# Nanobody variants against a bacterial HEPN domain-containing protein

The target, a bacterial HEPN domain-containing protein: MNVQHRDLAAGRWQSFPLMVQLANVGSEVERALVWRAKNNSEYSRLALERALELLGLTISDPRHRHRLAELTRLREVLLDYFVGDNQFGSTDSNWRNYFYGFSYAAALIRQAAEKS

The starting nanobody, numbered sequentially rather than by an antibody scheme: ELQLVESGGGLVQAGGSLTVSCAASGRTSSIAVMAWSRQAPGKERELVAGIVSSGLIEYADTVKGRFTISRDNAKNTLYLQMNSLKPEDTAMYYCAAIIPDSVNPRRKSDYWGQGTQVTVSG

Structure prediction before any mutation:
């Protein structure tokens, strides 16, 4: 499902826990990495734009105000890696390992929510 | 393999505080997520708090502001500091950890402890 369309605009994004939100951002970052490795800069850019849009919604979520420095830092490092000069020295593996943790946590959350 | 052992549960009066601990041993360097879940009598297990290896923390809405999760990497120990306890917090508290598969990180193994009982009277 393309989560950046109507369901996200209707506020469903802000019903998700932070770990679920970041897991979805990570899915788009993974797509951006895959397309870049295939030398398809257009599809890589589109996936990155979707990731940044989702992260923007997470940054705007008032439940996460106490984490704004961390979330805006994440956006800064992503832009540095994909669009900038990679001043922070990120690698594809760094991004995959970082985001897979949120996917694992989201699975625990979804399991618990389905049972309650 | 990874083993998780919880401790620190007990009986406490409403409004009181308690810290539960989870000691991890074995393949501790591969842990990507650690979490606390709880199961009250007659209810399903629910996530209380989780911490990913990057340090990012999530709490269930029912415990925000009262509970604090933390991790001591040197001791491989996860803590849950519980303040302002309510009778509704009475549950068996379980420690969980996730280790991703080294070959395919989309796969993972879940590890659970045996639990520690927290009972809040009053």

All structures and outcomes here are computed predictions, and none has been tested by experiment.

1. Mutant S54Y is predicted to have much lower affinity than the starting design, our first reference. The binder's S54, in CDR2, rests against target Y98, and with tyrosine in its place the nanobody has no reliable docking position. Probably a spot that suits a small serine cannot take a whole aromatic ring. The serine stays.

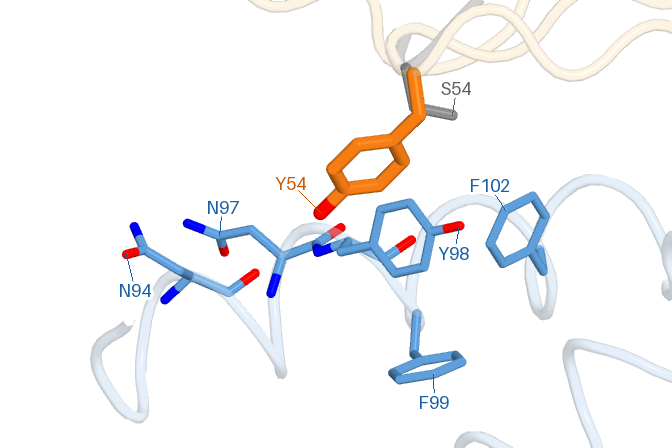
S54Y laid onto the earlier design's pose near target N97, Y98 and F102, with the old side chain gray, the new one orange and target residues blue. Throughout, dashed lines are the polar contacts of just the one model drawn; some don't hold up in repeat predictions, and the text doesn't count them.

2. The thing to know about M34L with L56F is that the pair strengthens the predicted interaction. Binder position 34, in CDR1, makes no consistent contact as either methionine or leucine. In CDR2, L56 lies against target L18, M19 and F102; phenylalanine keeps these and also reaches target L22, R67, E70 and L71. Elsewhere, framework W112 picks up target L108, while binder I57 loses its backbone hydrogen bond to target R67. A larger ring filling a mostly hydrophobic patch is a plausible explanation, but the changes come together, so neither can take the credit alone. Both go into the new reference.

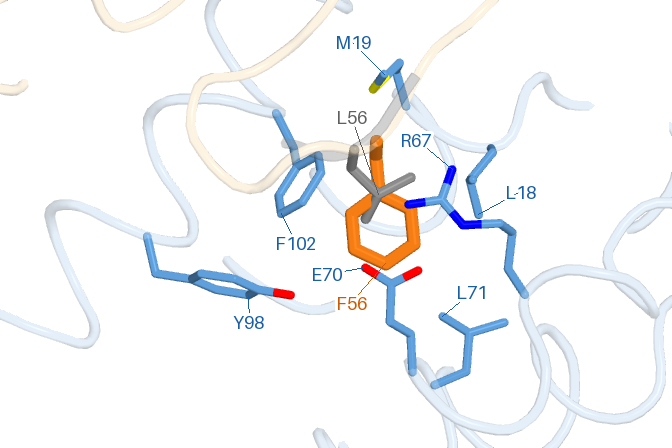
L56F among target L18, M19, R67, E70, L71 and F102.

3. Should A35Y and F56R be adopted, the target is expected to be held far more weakly. Binder A35, in CDR1, only grazes target L108, whereas F56 sits in the patch around target L18, M19 and F102. The double mutant cannot be placed with confidence. Tyrosine may crowd the interface, and arginine would bring a charge among nonpolar side chains, so either could be responsible. Neither is kept.

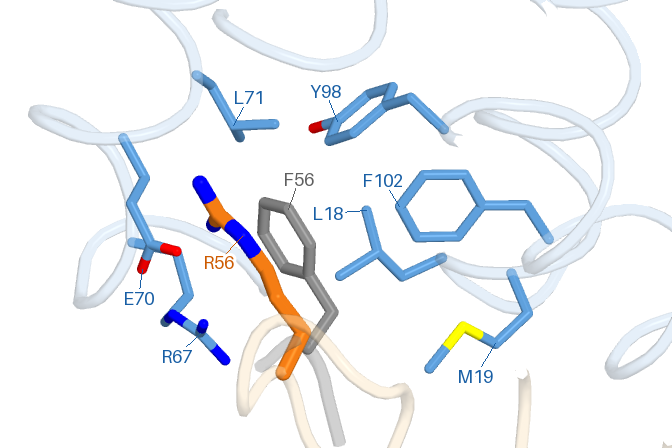
F56R laid onto the earlier design's pose, with target L18, M19, R67 and F102.

4. Mutant V33K comes out with sharply reduced predicted affinity. In the reference, this CDR1 valine fits against Y104 and A105 on a target helix, and with lysine no dependable complex emerges. A compact hydrophobic side chain seems to match that surface, where a long, charged one would struggle to find room and stay solvated.

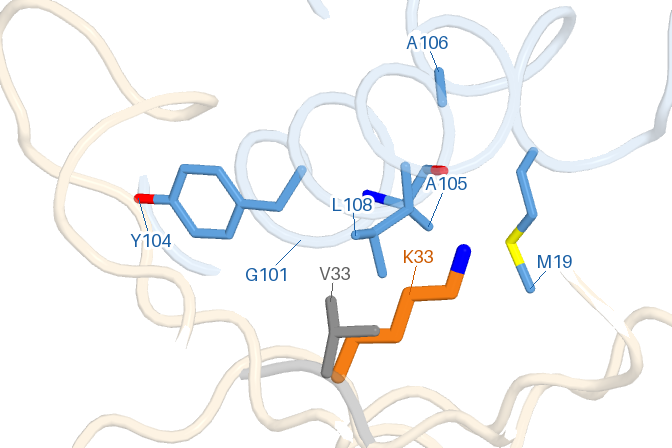
V33K laid onto the earlier design's pose beside target Y104, A105 and L108.

5. The main point about P105Y is that it weakens the modelled interaction. The binder's P105, in CDR3, leans on target Y100 and makes a backbone hydrogen bond to target Y104. Tyrosine preserves both and adds target R96, so the contacts do not explain the loss. Proline's restricted backbone may help hold the loop in shape, and the reference retains it.

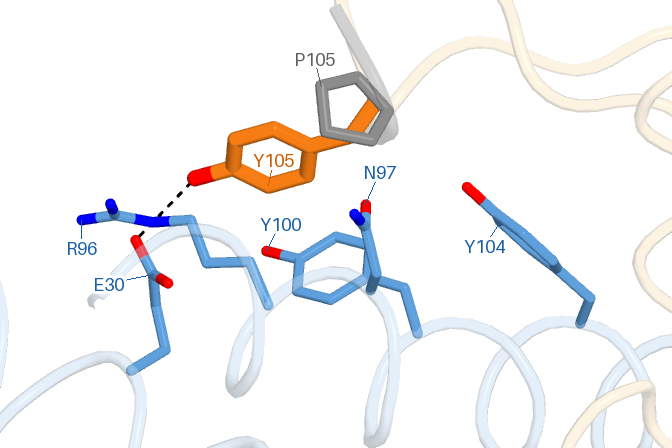
P105Y with target R96, Y100 and Y104.

6. With V33A and P105Y together, the computed hold on the target is far weaker. The reference has V33 against target Y104 and A105, and P105 against target Y100, but this mutant has no well-defined binding mode. Since P105Y alone costs less and still docks, shortening the valine appears to add damage of its own.

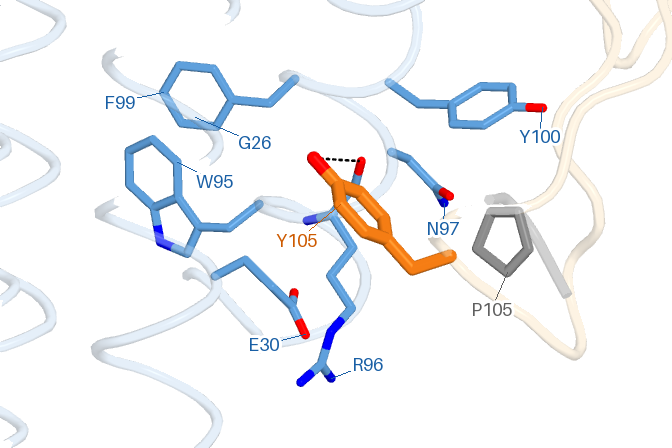
P105Y in the double mutant, near target E30, R96, N97 and Y100.

7. Mutant I57Q is predicted to lose a great deal of affinity. This CDR2 isoleucine only brushes target M19 and R67, yet with glutamine the nanobody's placement becomes uncertain. Such light contacts hardly account for so large an effect. Perhaps the branched, hydrophobic side chain supports the strand that presents its binder neighbours, F56 and E58.

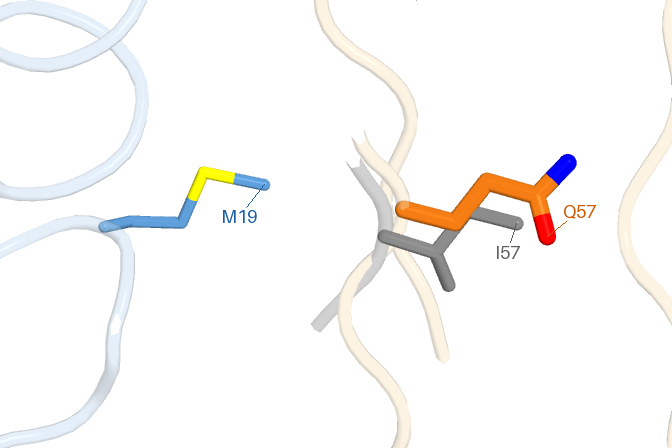
I57Q beside target M19.

8. What matters about V33A on its own is that it greatly weakens the predicted interaction. Alanine lacks the branch that valine presents to target Y104 and A105, and that trimming is enough to leave no convincing complex. Taken with the lysine mutant, this suggests that binder position 33 needs both nonpolar character and a particular volume.

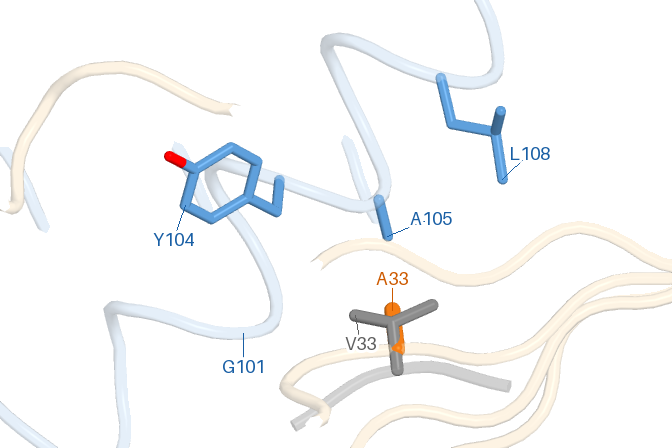
V33A with target G101, Y104, A105 and L108.

9. If E58M is adopted, the target is expected to be held more weakly. The binder's E58, in CDR2, touches target P17 and M19 and hydrogen bonds to the backbone of target L18. Methionine retains only the M19 contact. Nearby, binder I57 regains its backbone hydrogen bond to target R67, and F56 loses target L71. The likely cost is the carboxylate: methionine has similar reach but is a poor partner for a backbone NH, even at the edge of a hydrophobic patch.

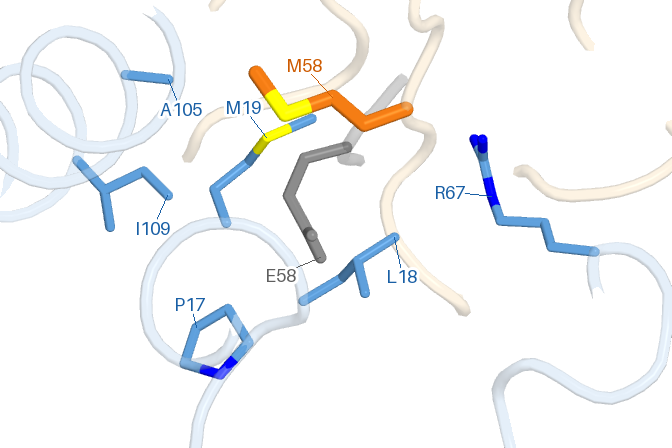
E58M near target P17, L18, M19 and R67.

10. Mutant A32E has much lower computed affinity. The methyl group of this CDR1 alanine lies against target Y104, and the glutamate version finds no reliable seat on the target. There is probably little spare room beside that ring, and partly burying a carboxylate would add to the cost.

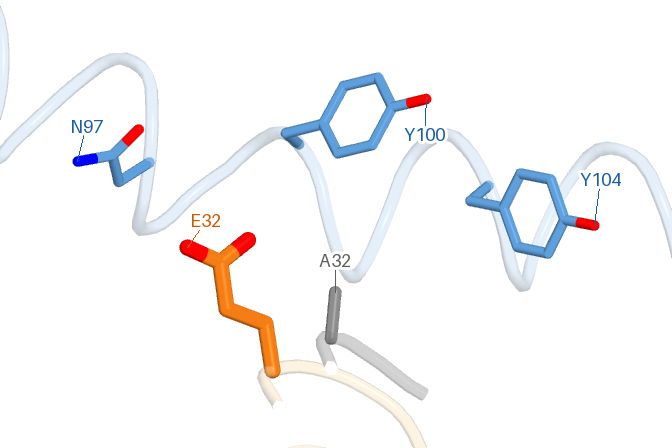
A32E with target N97, Y100 and Y104.

11. The thing to know about P100V is that it severely weakens the modelled interaction in this reference. Binder P100, in CDR3, is another of the residues gathered around target Y104, and with valine the docking is uncertain. Both side chains are small and nonpolar, so the contact alone offers little explanation. This version of the binder may depend on proline to restrain the loop.

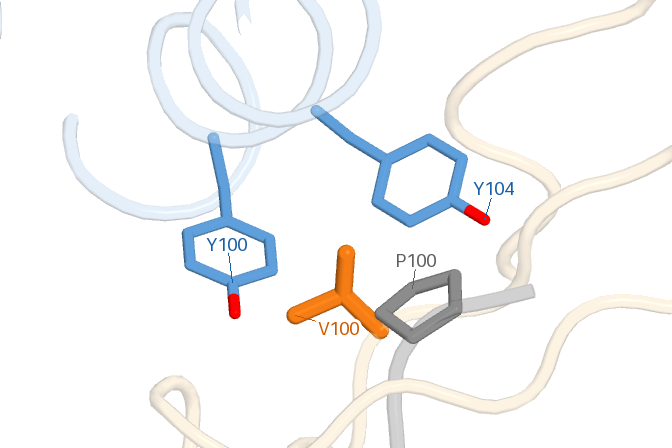
P100V beside target Y100 and Y104.

12. Should F56L and E58L be made together, the predicted grip on the target will be far weaker. In the reference, F56 covers the patch around target L18, M19 and F102, while E58 hydrogen bonds to the target's L18 backbone. The mutant yields no trustworthy arrangement. Leucine at 56 docks in the starting design, which casts suspicion on losing the glutamate or on the combination, but the two effects are not separated here.

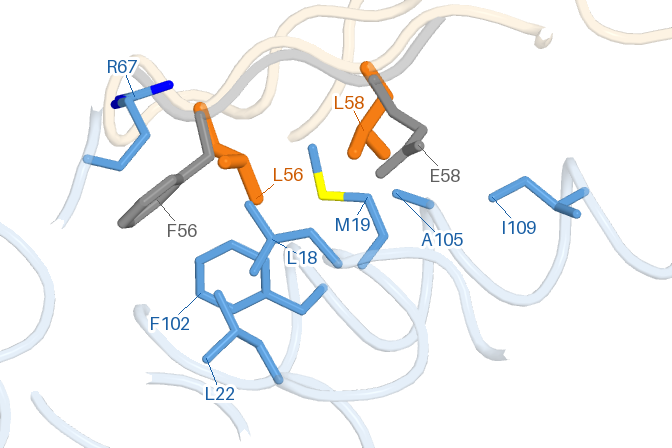
F56L and E58L laid onto the earlier design's pose, with target L18, M19, L22, R67 and F102.

13. Mutant K108Y is predicted to have much higher affinity. The CDR3 lysine lies along target Y104; tyrosine keeps that contact and extends to target A107. Framework R45 also comes against target A112 and K115 and makes a backbone hydrogen bond to target S116. In exchange, binder V52, S54 and F56 lose touch with target F102, Y98 and L71, respectively. The flat ring may fit the helix better than a flexible lysine, and the distant shifts suggest that the whole nanobody settles a little differently. This mutant becomes the reference.

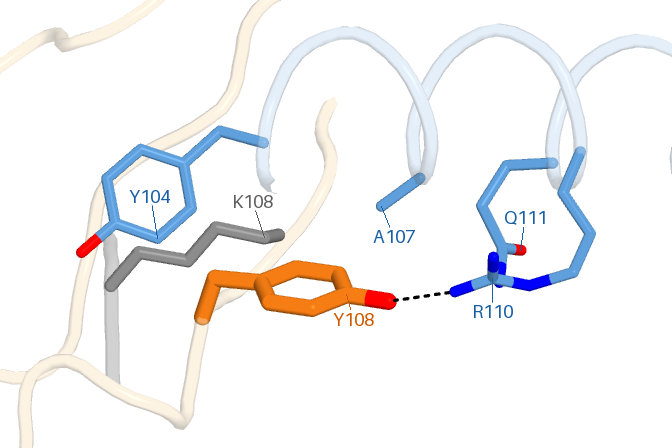
K108Y with target Y104, A107, R110 and Q111.

14. The main point about V52L is that it strengthens the computed interaction. In the current reference this CDR2 valine touches target M19 and G101, whereas leucine touches G101 and F102. Binder A35 also settles against target L108. The longer side chain plausibly makes better use of the space over the target's glycine and reaches the neighbouring ring, while staying hydrophobic. V52L is carried forward into the reference.

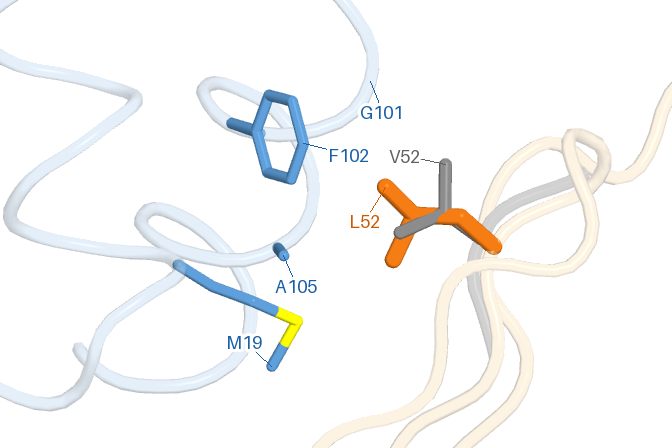
V52L among target M19, G101, F102 and A105.

15. With A32Y, the target is expected to be held far more loosely. Binder A32 sits against target Y104, and replacing it with tyrosine leaves the complex poorly defined. One might hope for ring stacking, but glutamate and tyrosine both do badly here despite their different chemistry, which points to size as the common problem.

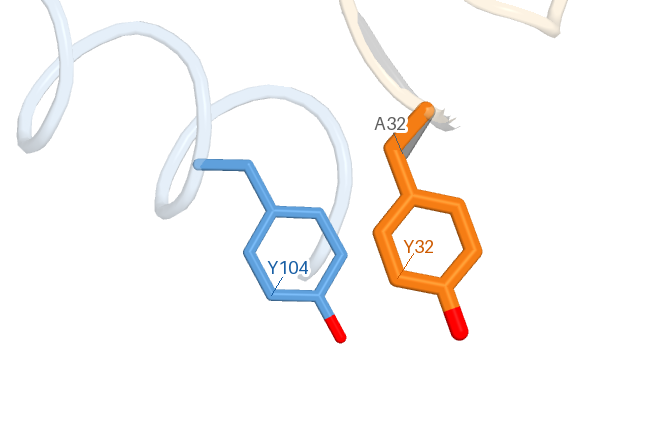
A32Y laid onto the earlier design's pose beside target Y104.

16. Mutant Y108L shows a large drop in predicted affinity. In this reference the binder's Y108 rests on target A107, and the leucine mutant cannot be docked reliably. Since lysine also supports a complex, hydrophobicity alone is unlikely to be what the position needs. Lysine and tyrosine both have long reach and a polar tip, and leucine offers neither.

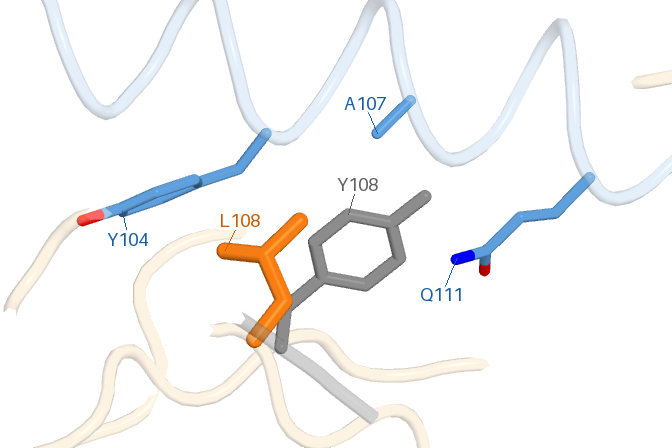
Y108L with target Y104, A107 and Q111.

17. What matters about F56K is that it drastically weakens the modelled interaction. The binder's phenylalanine contacts target L18, M19, L22, R67 and F102, and with lysine no clear binding mode remains. This time the positive charge at 56 arrives without a second change. It presumably suffers from being buried among hydrophobic residues and close to the target's arginine, on top of the loss of the ring.

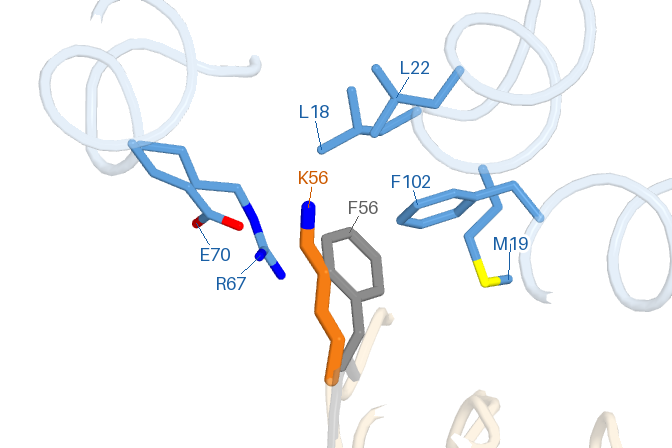
F56K laid onto the earlier design's pose, with target L18, M19, L22, R67 and F102.

18. Should P105E be adopted, the predicted hold on the target will be weaker. Glutamate keeps the proline's contact with target Y100 and its backbone hydrogen bond to target Y104, though binder A35 slips off target L108. As with tyrosine at this position, the local contacts survive and the design still fares worse, which again suggests that proline helps shape CDR3.

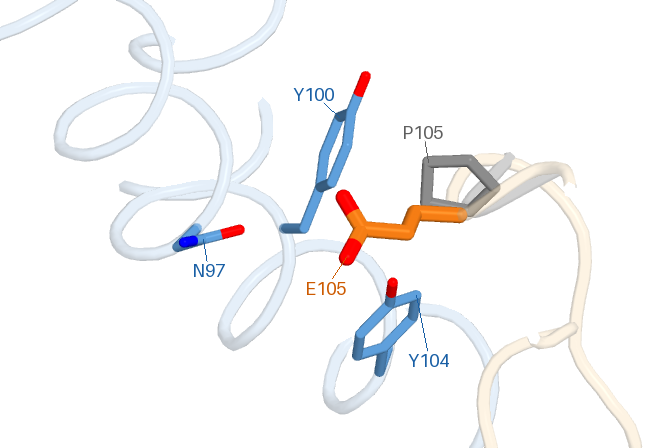
P105E near target N97, Y100 and Y104.

19. Mutant P100V, now made in the reference carrying K108Y and V52L, has about the same predicted affinity as that reference. Valine rests on target Y104, as proline does. The same change is very damaging in mutant 11, so its effect depends on the background; perhaps the improved interface relies less on this proline's rigidity. With no clear gain, the reference keeps P100.

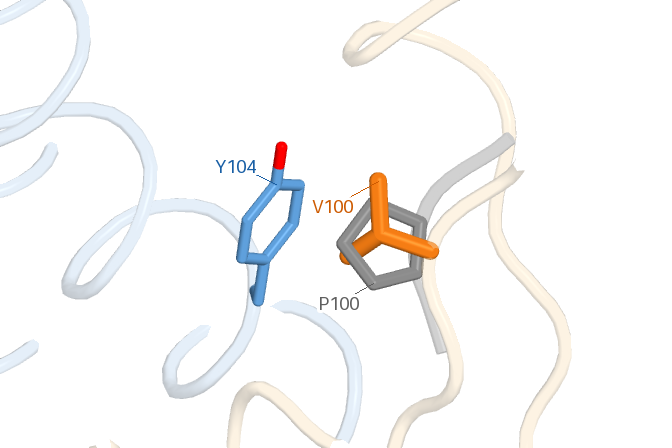
P100V beside target Y104.

The best design overall is mutant 14, which carries M34L, V52L, L56F and K108Y. Its interface is modelled with confidence, and it is predicted to bind far better than the starting design.

Its sequence: ELQLVESGGGLVQAGGSLTVSCAASGRTSSIAVLAWSRQAPGKERELVAGILSSGFIEYADTVKGRFTISRDNAKNTLYLQMNSLKPEDTAMYYCAAIIPDSVNPRRYSDYWGQGTQVTVSG

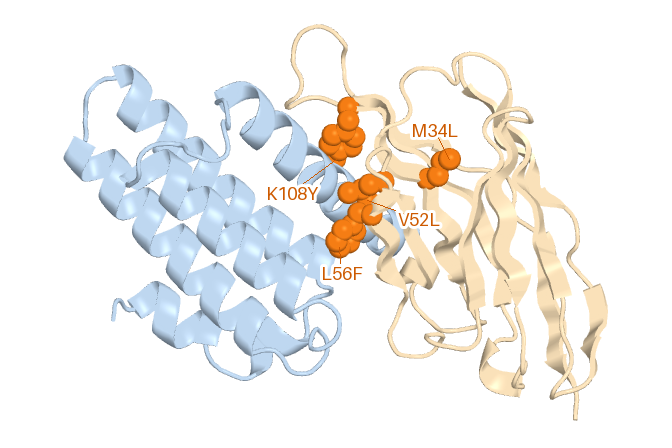
The whole final complex, with the target pale blue, the binder pale orange and the side chains that differ from the start as orange spheres.

The predictions favor a binder that fits closely along the target helix from Y100 to K115, especially around Y104 and L108. On the binder, that means a small alanine at 32, valine at 33 and proline at 105, with tyrosine at 108 reaching target A107. Proline at binder position 100 is the safer choice, since valine matches it only in the improved background. Binder I98 and W112 also cover target L108, and binder R106 and D61 form salt bridges with target E30 and R63, respectively, though no mutant tests these four positions.

Over the patch around target L18, M19 and F102, the predictions favor leucine at binder position 52 and phenylalanine at 56, the latter introduced alongside M34L. Next to them, they prefer isoleucine at 57 and a glutamate at 58 that can hydrogen bond to the target's backbone. What they disfavor in the binder is bulk at 32 or 54, positive charge at 33 or 56, a shortened side chain at 33, glutamine at 57, a nonpolar replacement at 58, tyrosine or glutamate at 105, and leucine at 108.